# Nanobody variants against an iron-sulfur cluster assembly accessory protein

The target is an iron-sulfur cluster assembly accessory protein: MLTLTENATLVIKTITGVDGAPEGAGVRISQENPTDPSLAVTTTEAPKPGDQVLEESGARVFLEGNAANTLDDKILDAAVDEQGGVEFLLVPQAGAGPA

The starting nanobody, numbered sequentially rather than by an antibody scheme: EVQLVESGGGVVQPGGSLRLSCAASGFTFSSYNMYWYRQAAGIERELIASIGRLGVTNYVDSVKGRFTISRDNSENTMYLQMNSLRAEDTGLYYCAKVRRRGGRGIYFYTGDDLVWGQGTLVTVSS

In silico complex, binder last:
Amino acid sequence: MLTLTENATLVIKTITGVDGAPEGAGVRISQENPTDPSLAVTTTEAPKPGDQVLEESGARVFLEGNAANTLDDKILDAAVDEQGGVEFLLVPQAGAGPA
Amino acid sequence: EVQLVESGGGVVQPGGSLRLSCAASGFTFSSYNMYWYRQAAGIERELIASIGRLGVTNYVDSVKGRFTISRDNSENTMYLQMNSLRAEDTGLYYCAKVRRRGGRGIYFYTGDDLVWGQGTLVTVSS
């Protein structure tokens, strides 16, 4: 299962807790093509049916089915740059060796 | 123009301590999340600790409680204090940052998007 760093939870809460956002807002990660490593990331008001829902300290992440499989052995880290951009970084979980 | 220079590696006995430094230049250090990775012979680099621009730290389980990451934005330097060193900690230690941050928006990076220093060798042997 995907795990979040403390940095990631803080950033996700920040970008989904803006004025006017619904209480259930989160970051949705999706993968259109399971053989393509490209992931799409967006903020959204609610998960879609079938999404895996992760909640950690008020940070909500919604994983589309393909993305959930791809991210199962990953750690998500995040930072905000000085212009307000958000960067997410995927790294393998400890002991998640090859494959 | 971006440079990351690690230092402080050396040879220590099991149970010993080392402090690594990562001197940064050519970018706005305080605006970047910073990472320590290590690489043992024959395996891929692995993340061991991170520190965000807001100072929030994270560690992998194998080093938690033994290693402490910190940063000094006034000196453009990140540190890794390593205590209770084990033979398994032997390897090259790299600091890293995302190569090029974006502007407003959401960006998704993997390890291939990182800029690395040259590495500093840590050897833990009896």
């Amino acid at each position: 299962m995907l795990t979040l760093t403390e940095n990631a939870t803080l950033v996700i809460k920040t970008i989904t807790g803006v004025d006017g956002a619904p209480e259930g807002a989160g970051v949705r990660i999706s993968q259109e093509n399971p053989t393509d490593p490209s992931l799409a990331v967006t903020t959204t008001e609610a998960p879609k049916p079938g999404d895996q829902v992760l909640e950690e300290s008020g940070a909500r992440v919604f994983l589309e089915g393909n993305a959930a499989n791809t991210l199962d052995d990953k750690i998500l880290d995040a930072a905000v740059d000085e212009q307000g951009g958000v960067e997410f970084l995927l790294v393998p979980q400890a002991g998640a060796g090859p494959a | 123009e971006v440079q990351l220079v690690e230092s402080g590696g050396g040879v220590v006995q099991p149970g010993g301590s080392l402090r690594l430094s990562c001197a940064a230049s050519g970018f706005t250090f305080s605006s970047y999340n910073m990472y320590w990775y290590r690489q043992a012979a024959g395996i891929e680099r692995e993340l061991i600790a991170s520190i965000g621009r807001l100072g929030v730290t994270n560690y992998v389980d194998s080093v938690k409680g033994r290693f402490t990451i910190s940063r000094d934005n006034s000196e453009n330097t990140m540190y890794l204090q390593m205590n209770s060193l084990r033979a398994e900690d032997t390897g090259l230690y790299y600091c890293a940052k995302v190569r090029r941050r974006g502007g407003r928006g959401i960006y998704f990076y993997t390890g291939d998007d990182l800029v690395w220093g040259q590495g500093t060798l840590v050897t833990v042997s009896s």

All structures and binding outcomes here come from computation, not measurement.

## Trial 1: Y35D

Is Y35D predicted to make this nanobody a better binder? No, a worse one. Tyr35, in the binder's CDR1, rests against target Asp77 and Leu89, and the variant has no reliably modelled pose. Aspartate removes the ring and would bring a negative charge near Asp77, both plausible costs. The starting design remains the running best.

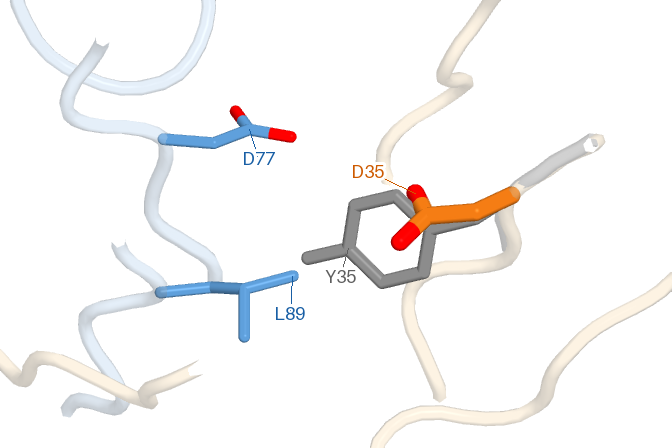
Y35D overlaid on the earlier pose beside target Asp77 and Leu89, with the old side chain gray, the new one orange and target residues blue. Throughout, dashed lines are the polar contacts of just the one model drawn; the text goes by what most predictions agree on, which may be fewer bonds.

## Trial 2: V98N+R101H

How should V98N+R101H rank against the running best in predicted binding? Below it. In the binder's CDR3, Val98 touches target Glu87, while Arg101 forms a salt bridge with target Glu82 and a hydrogen bond to Gln83. The variant cannot be placed with confidence. Losing a positive charge beside acidic residues may hurt, but either replacement could be responsible.

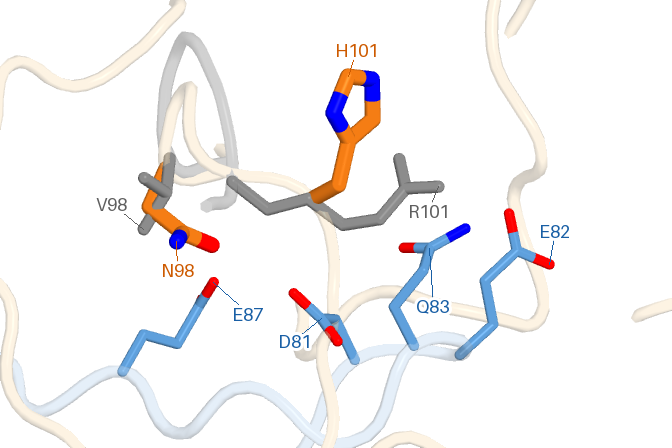
V98N+R101H overlaid on the earlier pose, with target Asp81, Glu82, Gln83 and Glu87.

## Trial 3: Y35W

True or false: Y35W strengthens predicted binding. False; modelled binding gets weaker. Tryptophan is aromatic, like the tyrosine that lies against target Asp77 and Leu89, yet no dependable pose emerges. Its larger ring system may not fit the same space.

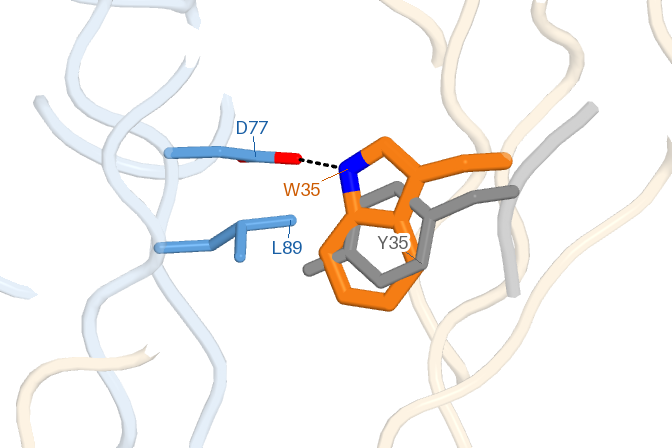
Y35W beside target Asp77 and Leu89.

## Trial 4: Y35F

Is Y35F expected to gain affinity? No, it reduces predicted affinity. Phenylalanine lacks only tyrosine's hydroxyl, but the pose again becomes uncertain. The original packing against target Asp77 and Leu89 does not explain this by itself; the hydroxyl may offer the aspartate a polar partner.

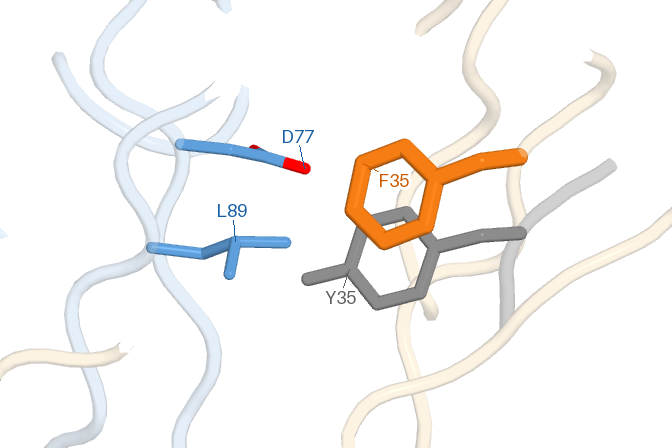
Y35F beside target Asp77 and Leu89.

## Trial 5: G52Q+L114W

True or false: G52Q+L114W is predicted to bind less tightly than the running best. False; computed binding is roughly equal. Binder Gln52 meets target Asn7, which glycine only grazes, and binder Trp114 extends leucine's contact with target Leu89 to Val91 and Pro92.

The binder also moves. Its Trp116 reaches target Pro92, but its Tyr35 leaves Leu89, its Val56 leaves Glu6, and its Tyr107 loses a backbone hydrogen bond with Val86. Gains and losses may cancel, and the pair is not kept.

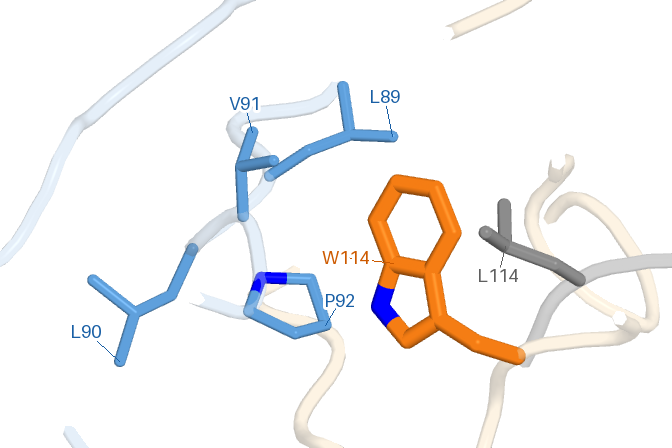
L114W with target Leu89, Leu90, Val91 and Pro92.

## Trial 6: Y107H

Does Y107H make a better binder in the predictions? Yes, it does. Both residues at this CDR3 position form backbone hydrogen bonds with target Val86 and Phe88. The difference appears at binder Arg101, which gains packing and a salt bridge with target Glu87, so the benefit may be indirect. This variant becomes the running best.

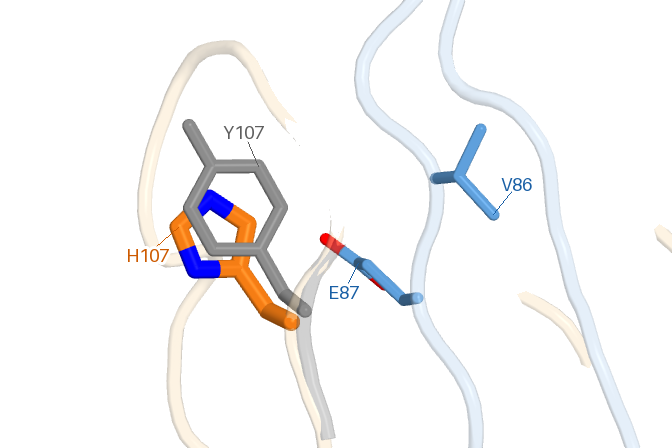
Y107H with target Val86 and Glu87.

## Trial 7: T57Y

Where does T57Y rank against the running best in modelled binding? Below it. Thr57, in the binder's CDR2, only brushes target Glu6, and the variant gives no trustworthy pose. So slight a contact does not explain the loss.

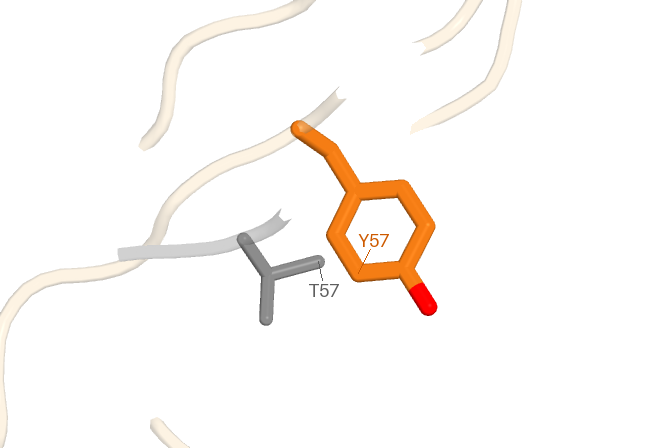
T57Y, with no target residue close enough to be drawn.

## Trial 8: V56S

True or false: V56S strengthens computed binding. False; binding is predicted to weaken. Binder Val56 nestles against target Glu6, Asn7 and Leu10, and its backbone hydrogen-bonds to Asn7. With serine, the binder's placement is uncertain. A smaller, polar side chain probably covers this helical patch less well.

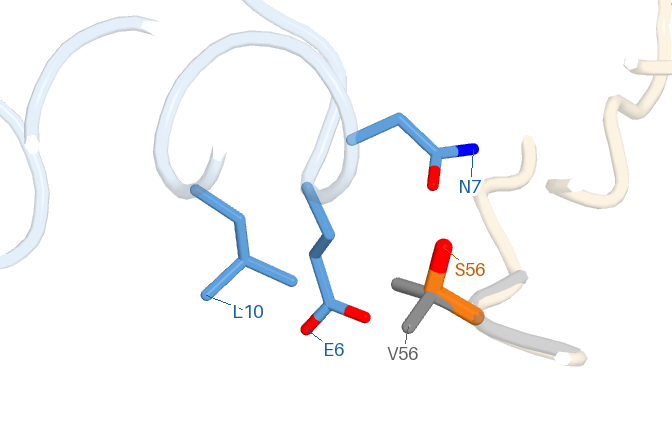
V56S overlaid on the earlier pose, with target Glu6, Asn7 and Leu10.

## Trial 9: V98H+T110V

Does V98H+T110V bring a predicted gain in affinity? No, a reduction. Binder His98 keeps valine's contact with target Leu89 and adds Val91. Where binder Thr110 skims target Leu89 and Leu90, Val110 lies against Leu39, Thr70 and Leu90 and forms a backbone hydrogen bond with Pro37.

The binder shifts, gaining hydrogen bonds to target Pro92 and Gly95, while its Tyr35 leaves Leu89 and its Val56 loses the bond to Asn7. The new contacts apparently do not make up for those displaced.

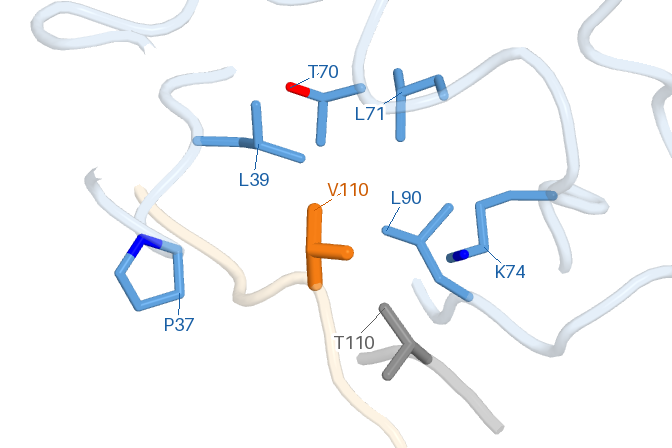
T110V, with the old binder overlaid on the new pose, near target Pro37, Leu39, Thr70 and Leu90.

## Trial 10: G105E+T110V

True or false: G105E+T110V is expected to bind less tightly than the running best. True, predicted binding is weaker. Binder Gly105 shares a backbone hydrogen bond with target Val86, while binder Thr110 hardly reaches target Leu89 and Leu90. The variant has no reliable pose. Glutamate may suit this acidic neighbourhood poorly, but T110V is never tried alone, so the blame cannot be assigned.

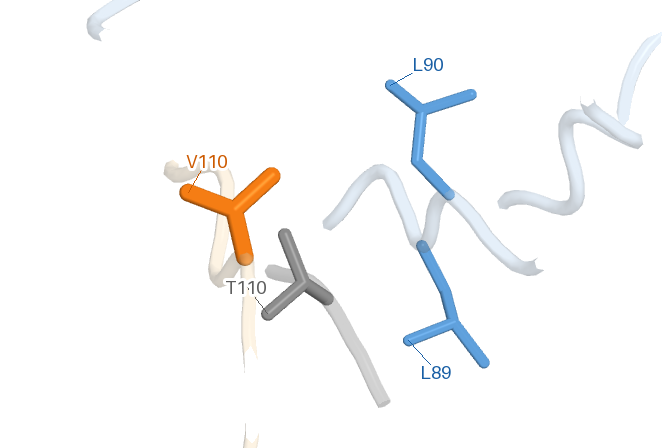
T110V overlaid on the earlier pose, with target Leu89 and Leu90.

## Trial 11: N33L

Does N33L make a better binder by computation? No, a worse one. Asn33, in the binder's CDR1, hydrogen-bonds to target Asp77 and the backbone of Ala78. Leucine is similar in size, but its side chain cannot make these bonds, which may be why no convincing pose is found.

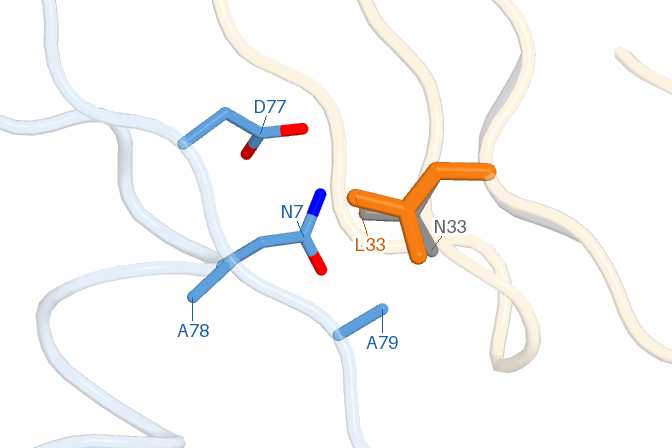
N33L overlaid on the earlier pose, with target Asn7, Asp77, Ala78 and Ala79.

## Trial 12: Y35T

How should Y35T rank against the running best in predicted binding? Far below it. In the running best, binder Tyr35 hydrogen-bonds to target Asp77 as well as lying against it and Leu89. The variant cannot be positioned reliably. Threonine has a hydroxyl too, but probably lacks the reach to put it in the same place.

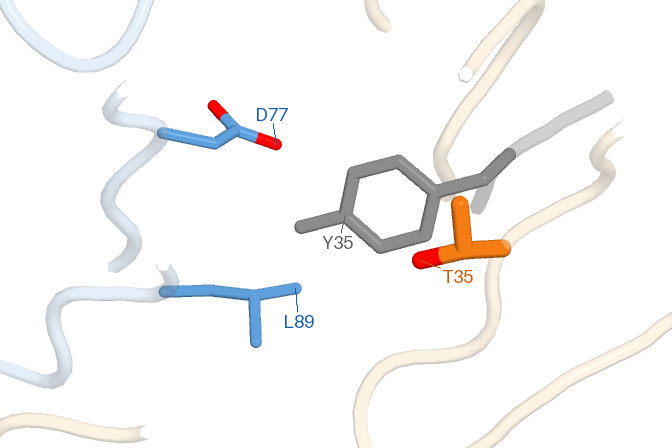
Y35T beside target Asp77 and Leu89.

## Trial 13: Y109E

True or false: Y109E strengthens modelled binding. False; it is predicted to weaken it. Binder Tyr109 lies across target Glu87 and Leu89 and makes backbone hydrogen bonds with Phe88 and Leu90. Glutamate retains only the bond with Leu90, and the binder shifts, trading contacts much as in trial 9. Loss of the ring and repulsion from target Glu87 are both plausible causes.

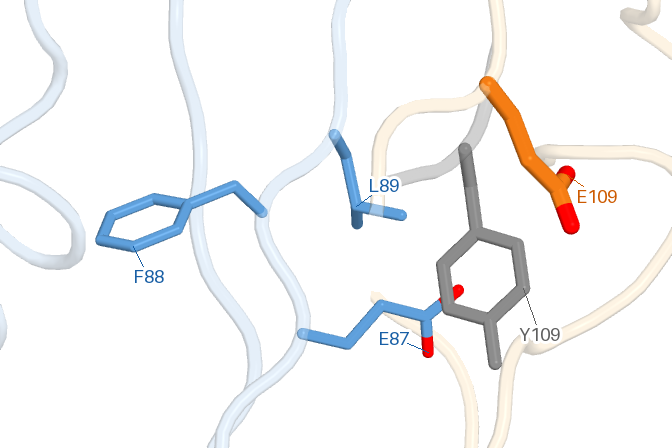
Y109E with target Glu87, Phe88 and Leu89.

## Trial 14: N58F+F108L

Is N58F+F108L expected to gain affinity? Yes, predicted affinity improves. Binder Asn58 touches only target Thr5, whereas Phe58 also covers Thr3 and Ile75. Binder Leu108 retains phenylalanine's contacts with target Leu39, Val41 and Phe88, though here it misses Leu90. Broader nonpolar packing at position 58 may help, but neither replacement is tested alone. Both join Y107H in the running best.

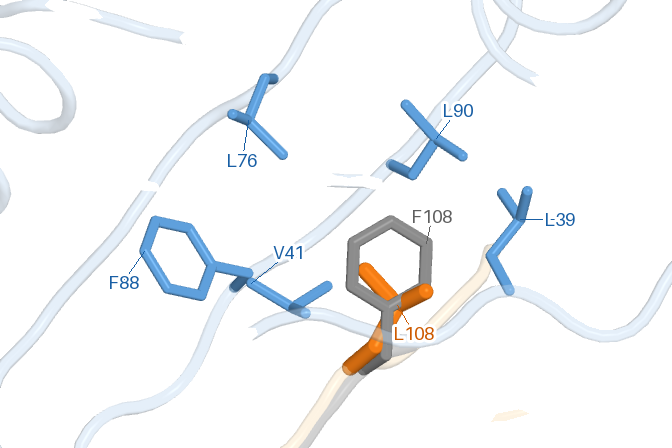
F108L among target Leu39, Val41, Leu76, Phe88 and Leu90.

## Trial 15: R53Q

True or false: R53Q is predicted to bind less tightly than the running best. False; modelled binding is tighter. Binder Arg53 hydrogen-bonds to the backbone of target Val80 in the starting design but scarcely meets it in the running best. Glutamine makes that bond. Elsewhere, binder Val98 regains contact with target Glu87, and binder Arg100 gains packing against Asp81 and a salt bridge with Glu87, which may also contribute. R53Q is carried forward.

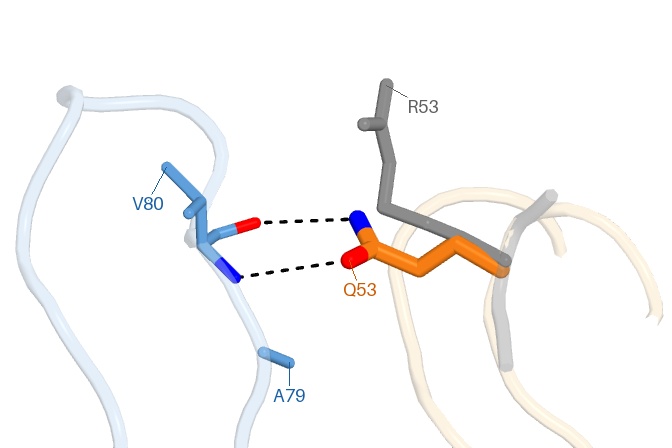
R53Q beside target Ala79 and Val80.

## Trial 16: V98H+L108I

Does V98H+L108I make a better binder in the predictions? No, a far worse one. Binder His98 keeps target Leu89 but exchanges contact with Glu87 for a hydrogen bond to the Leu90 backbone. Binder Ile108 adds target Ile29 to leucine's current partners, Leu39, Val41, Phe88 and Leu90.

The binder moves, and its Ser31, Tyr35 and Glu46 lose target Glu82, Leu89 and Ala94, respectively. A similar shift accompanies V98H in trial 9, which casts suspicion on histidine without isolating it.

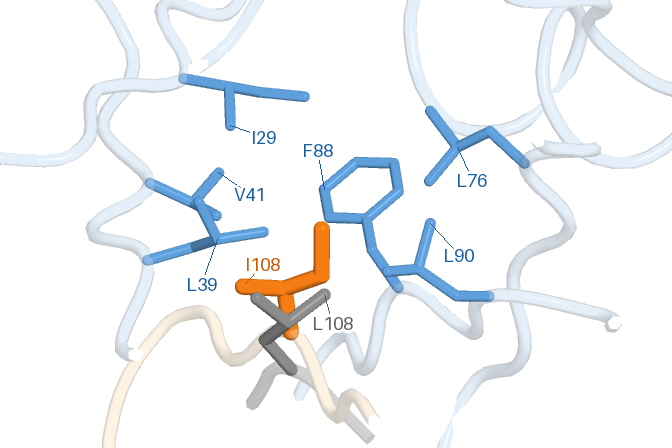
L108I among target Ile29, Leu39, Val41, Leu76, Phe88 and Leu90.

## Trial 17: Q53N

Where does Q53N rank against the running best in computed binding? Below it. Asparagine keeps the amide but is one carbon shorter, and the hydrogen bond to the backbone of target Val80 disappears, suggesting that reach matters. Binder Arg100 also loses contact with target Asp81, and binder Arg104 its bond to the Gln83 backbone.

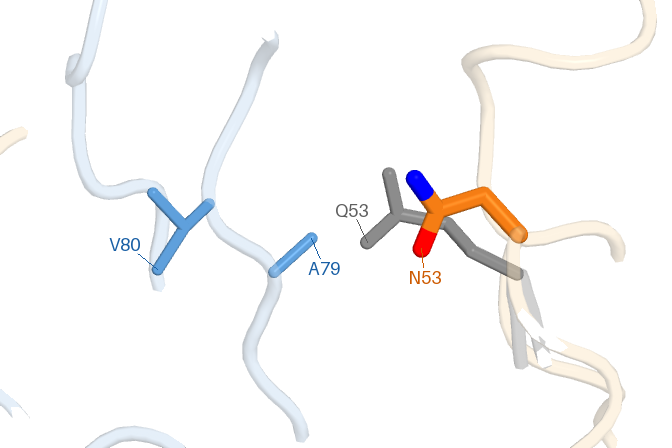
Q53N beside target Ala79 and Val80.

## Trial 18: Y35N

True or false: Y35N strengthens predicted binding. False; computed binding gets weaker. Asparagine only grazes target Asp77 and Leu89, giving up tyrosine's packing and hydrogen bond, probably because it is too short. Binder Ser50 picks up a bond to Asp77, among other gains, but binder Val98 loses target Glu87 and Leu89.

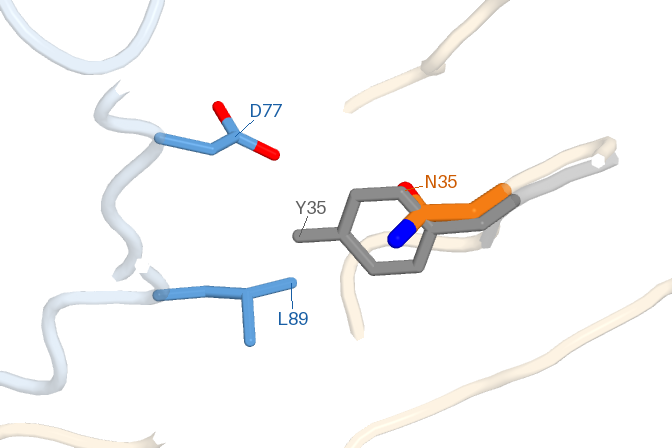
Y35N beside target Asp77 and Leu89.

## Trial 19: H107Y+Y109V

Does H107Y+Y109V bring a predicted gain in affinity? No, a reduction. Both binder positions keep their backbone hydrogen bonds, but Val109 touches target Leu89 where tyrosine touches Glu87, and binder Ile106 loses target Thr42. H107Y also reverses the favorable replacement of trial 6, so valine alone cannot be blamed.

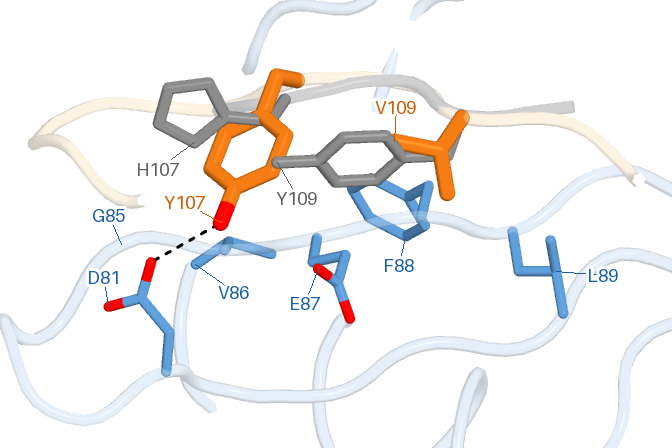
H107Y+Y109V with target Asp81 and Gly85 through Leu89.

## The best design

The best design is that of trial 15, carrying R53Q+N58F+Y107H+F108L. It ranks far above the start in predicted binding.

Its sequence: EVQLVESGGGVVQPGGSLRLSCAASGFTFSSYNMYWYRQAAGIERELIASIGQLGVTFYVDSVKGRFTISRDNSENTMYLQMNSLRAEDTGLYYCAKVRRRGGRGIHLYTGDDLVWGQGTLVTVSS

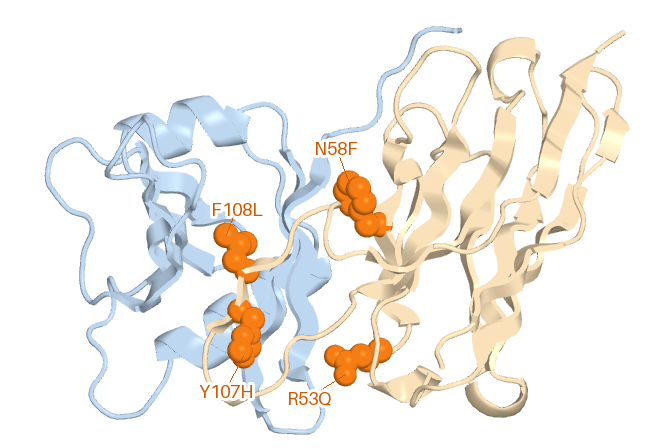
The whole final complex, with the target pale blue, the binder pale orange and the side chains of R53Q+N58F+Y107H+F108L as orange spheres.

## What this target wants from a binder

The predictions favor a CDR3 whose backbone, at Gly105, His107 and Tyr109, pairs with the target strand at Val86, Phe88 and Leu90. Between these, nonpolar binder residues 106 and 108 cover the patch around target Val41 and Phe88. Histidine is preferred to tyrosine at 107, and the binder's Tyr109 ring and a CDR3 arginine both meet target Glu87.

In CDR1, the predictions favor Asn33 and Tyr35 as hydrogen-bond partners for target Asp77. Every replacement tried at 35 fares worse, suggesting that ring, hydroxyl and reach all count. In CDR2, they favor glutamine at 53 to reach the backbone of target Val80, and valine at 56 against the helix at Glu6 and Asn7. Binder Phe58, covering target Thr3, Thr5 and Ile75, is supported only together with binder Leu108.

The predictions argue against acidic side chains near target Asp77 or Glu87, shorter side chains than tyrosine at binder position 35 or glutamine at 53, and tyrosine at 57. They also give no reward for extra contacts that come with a shifted pose: every variant that moves the binder and pulls its Tyr35 off target Leu89 ranks level at best.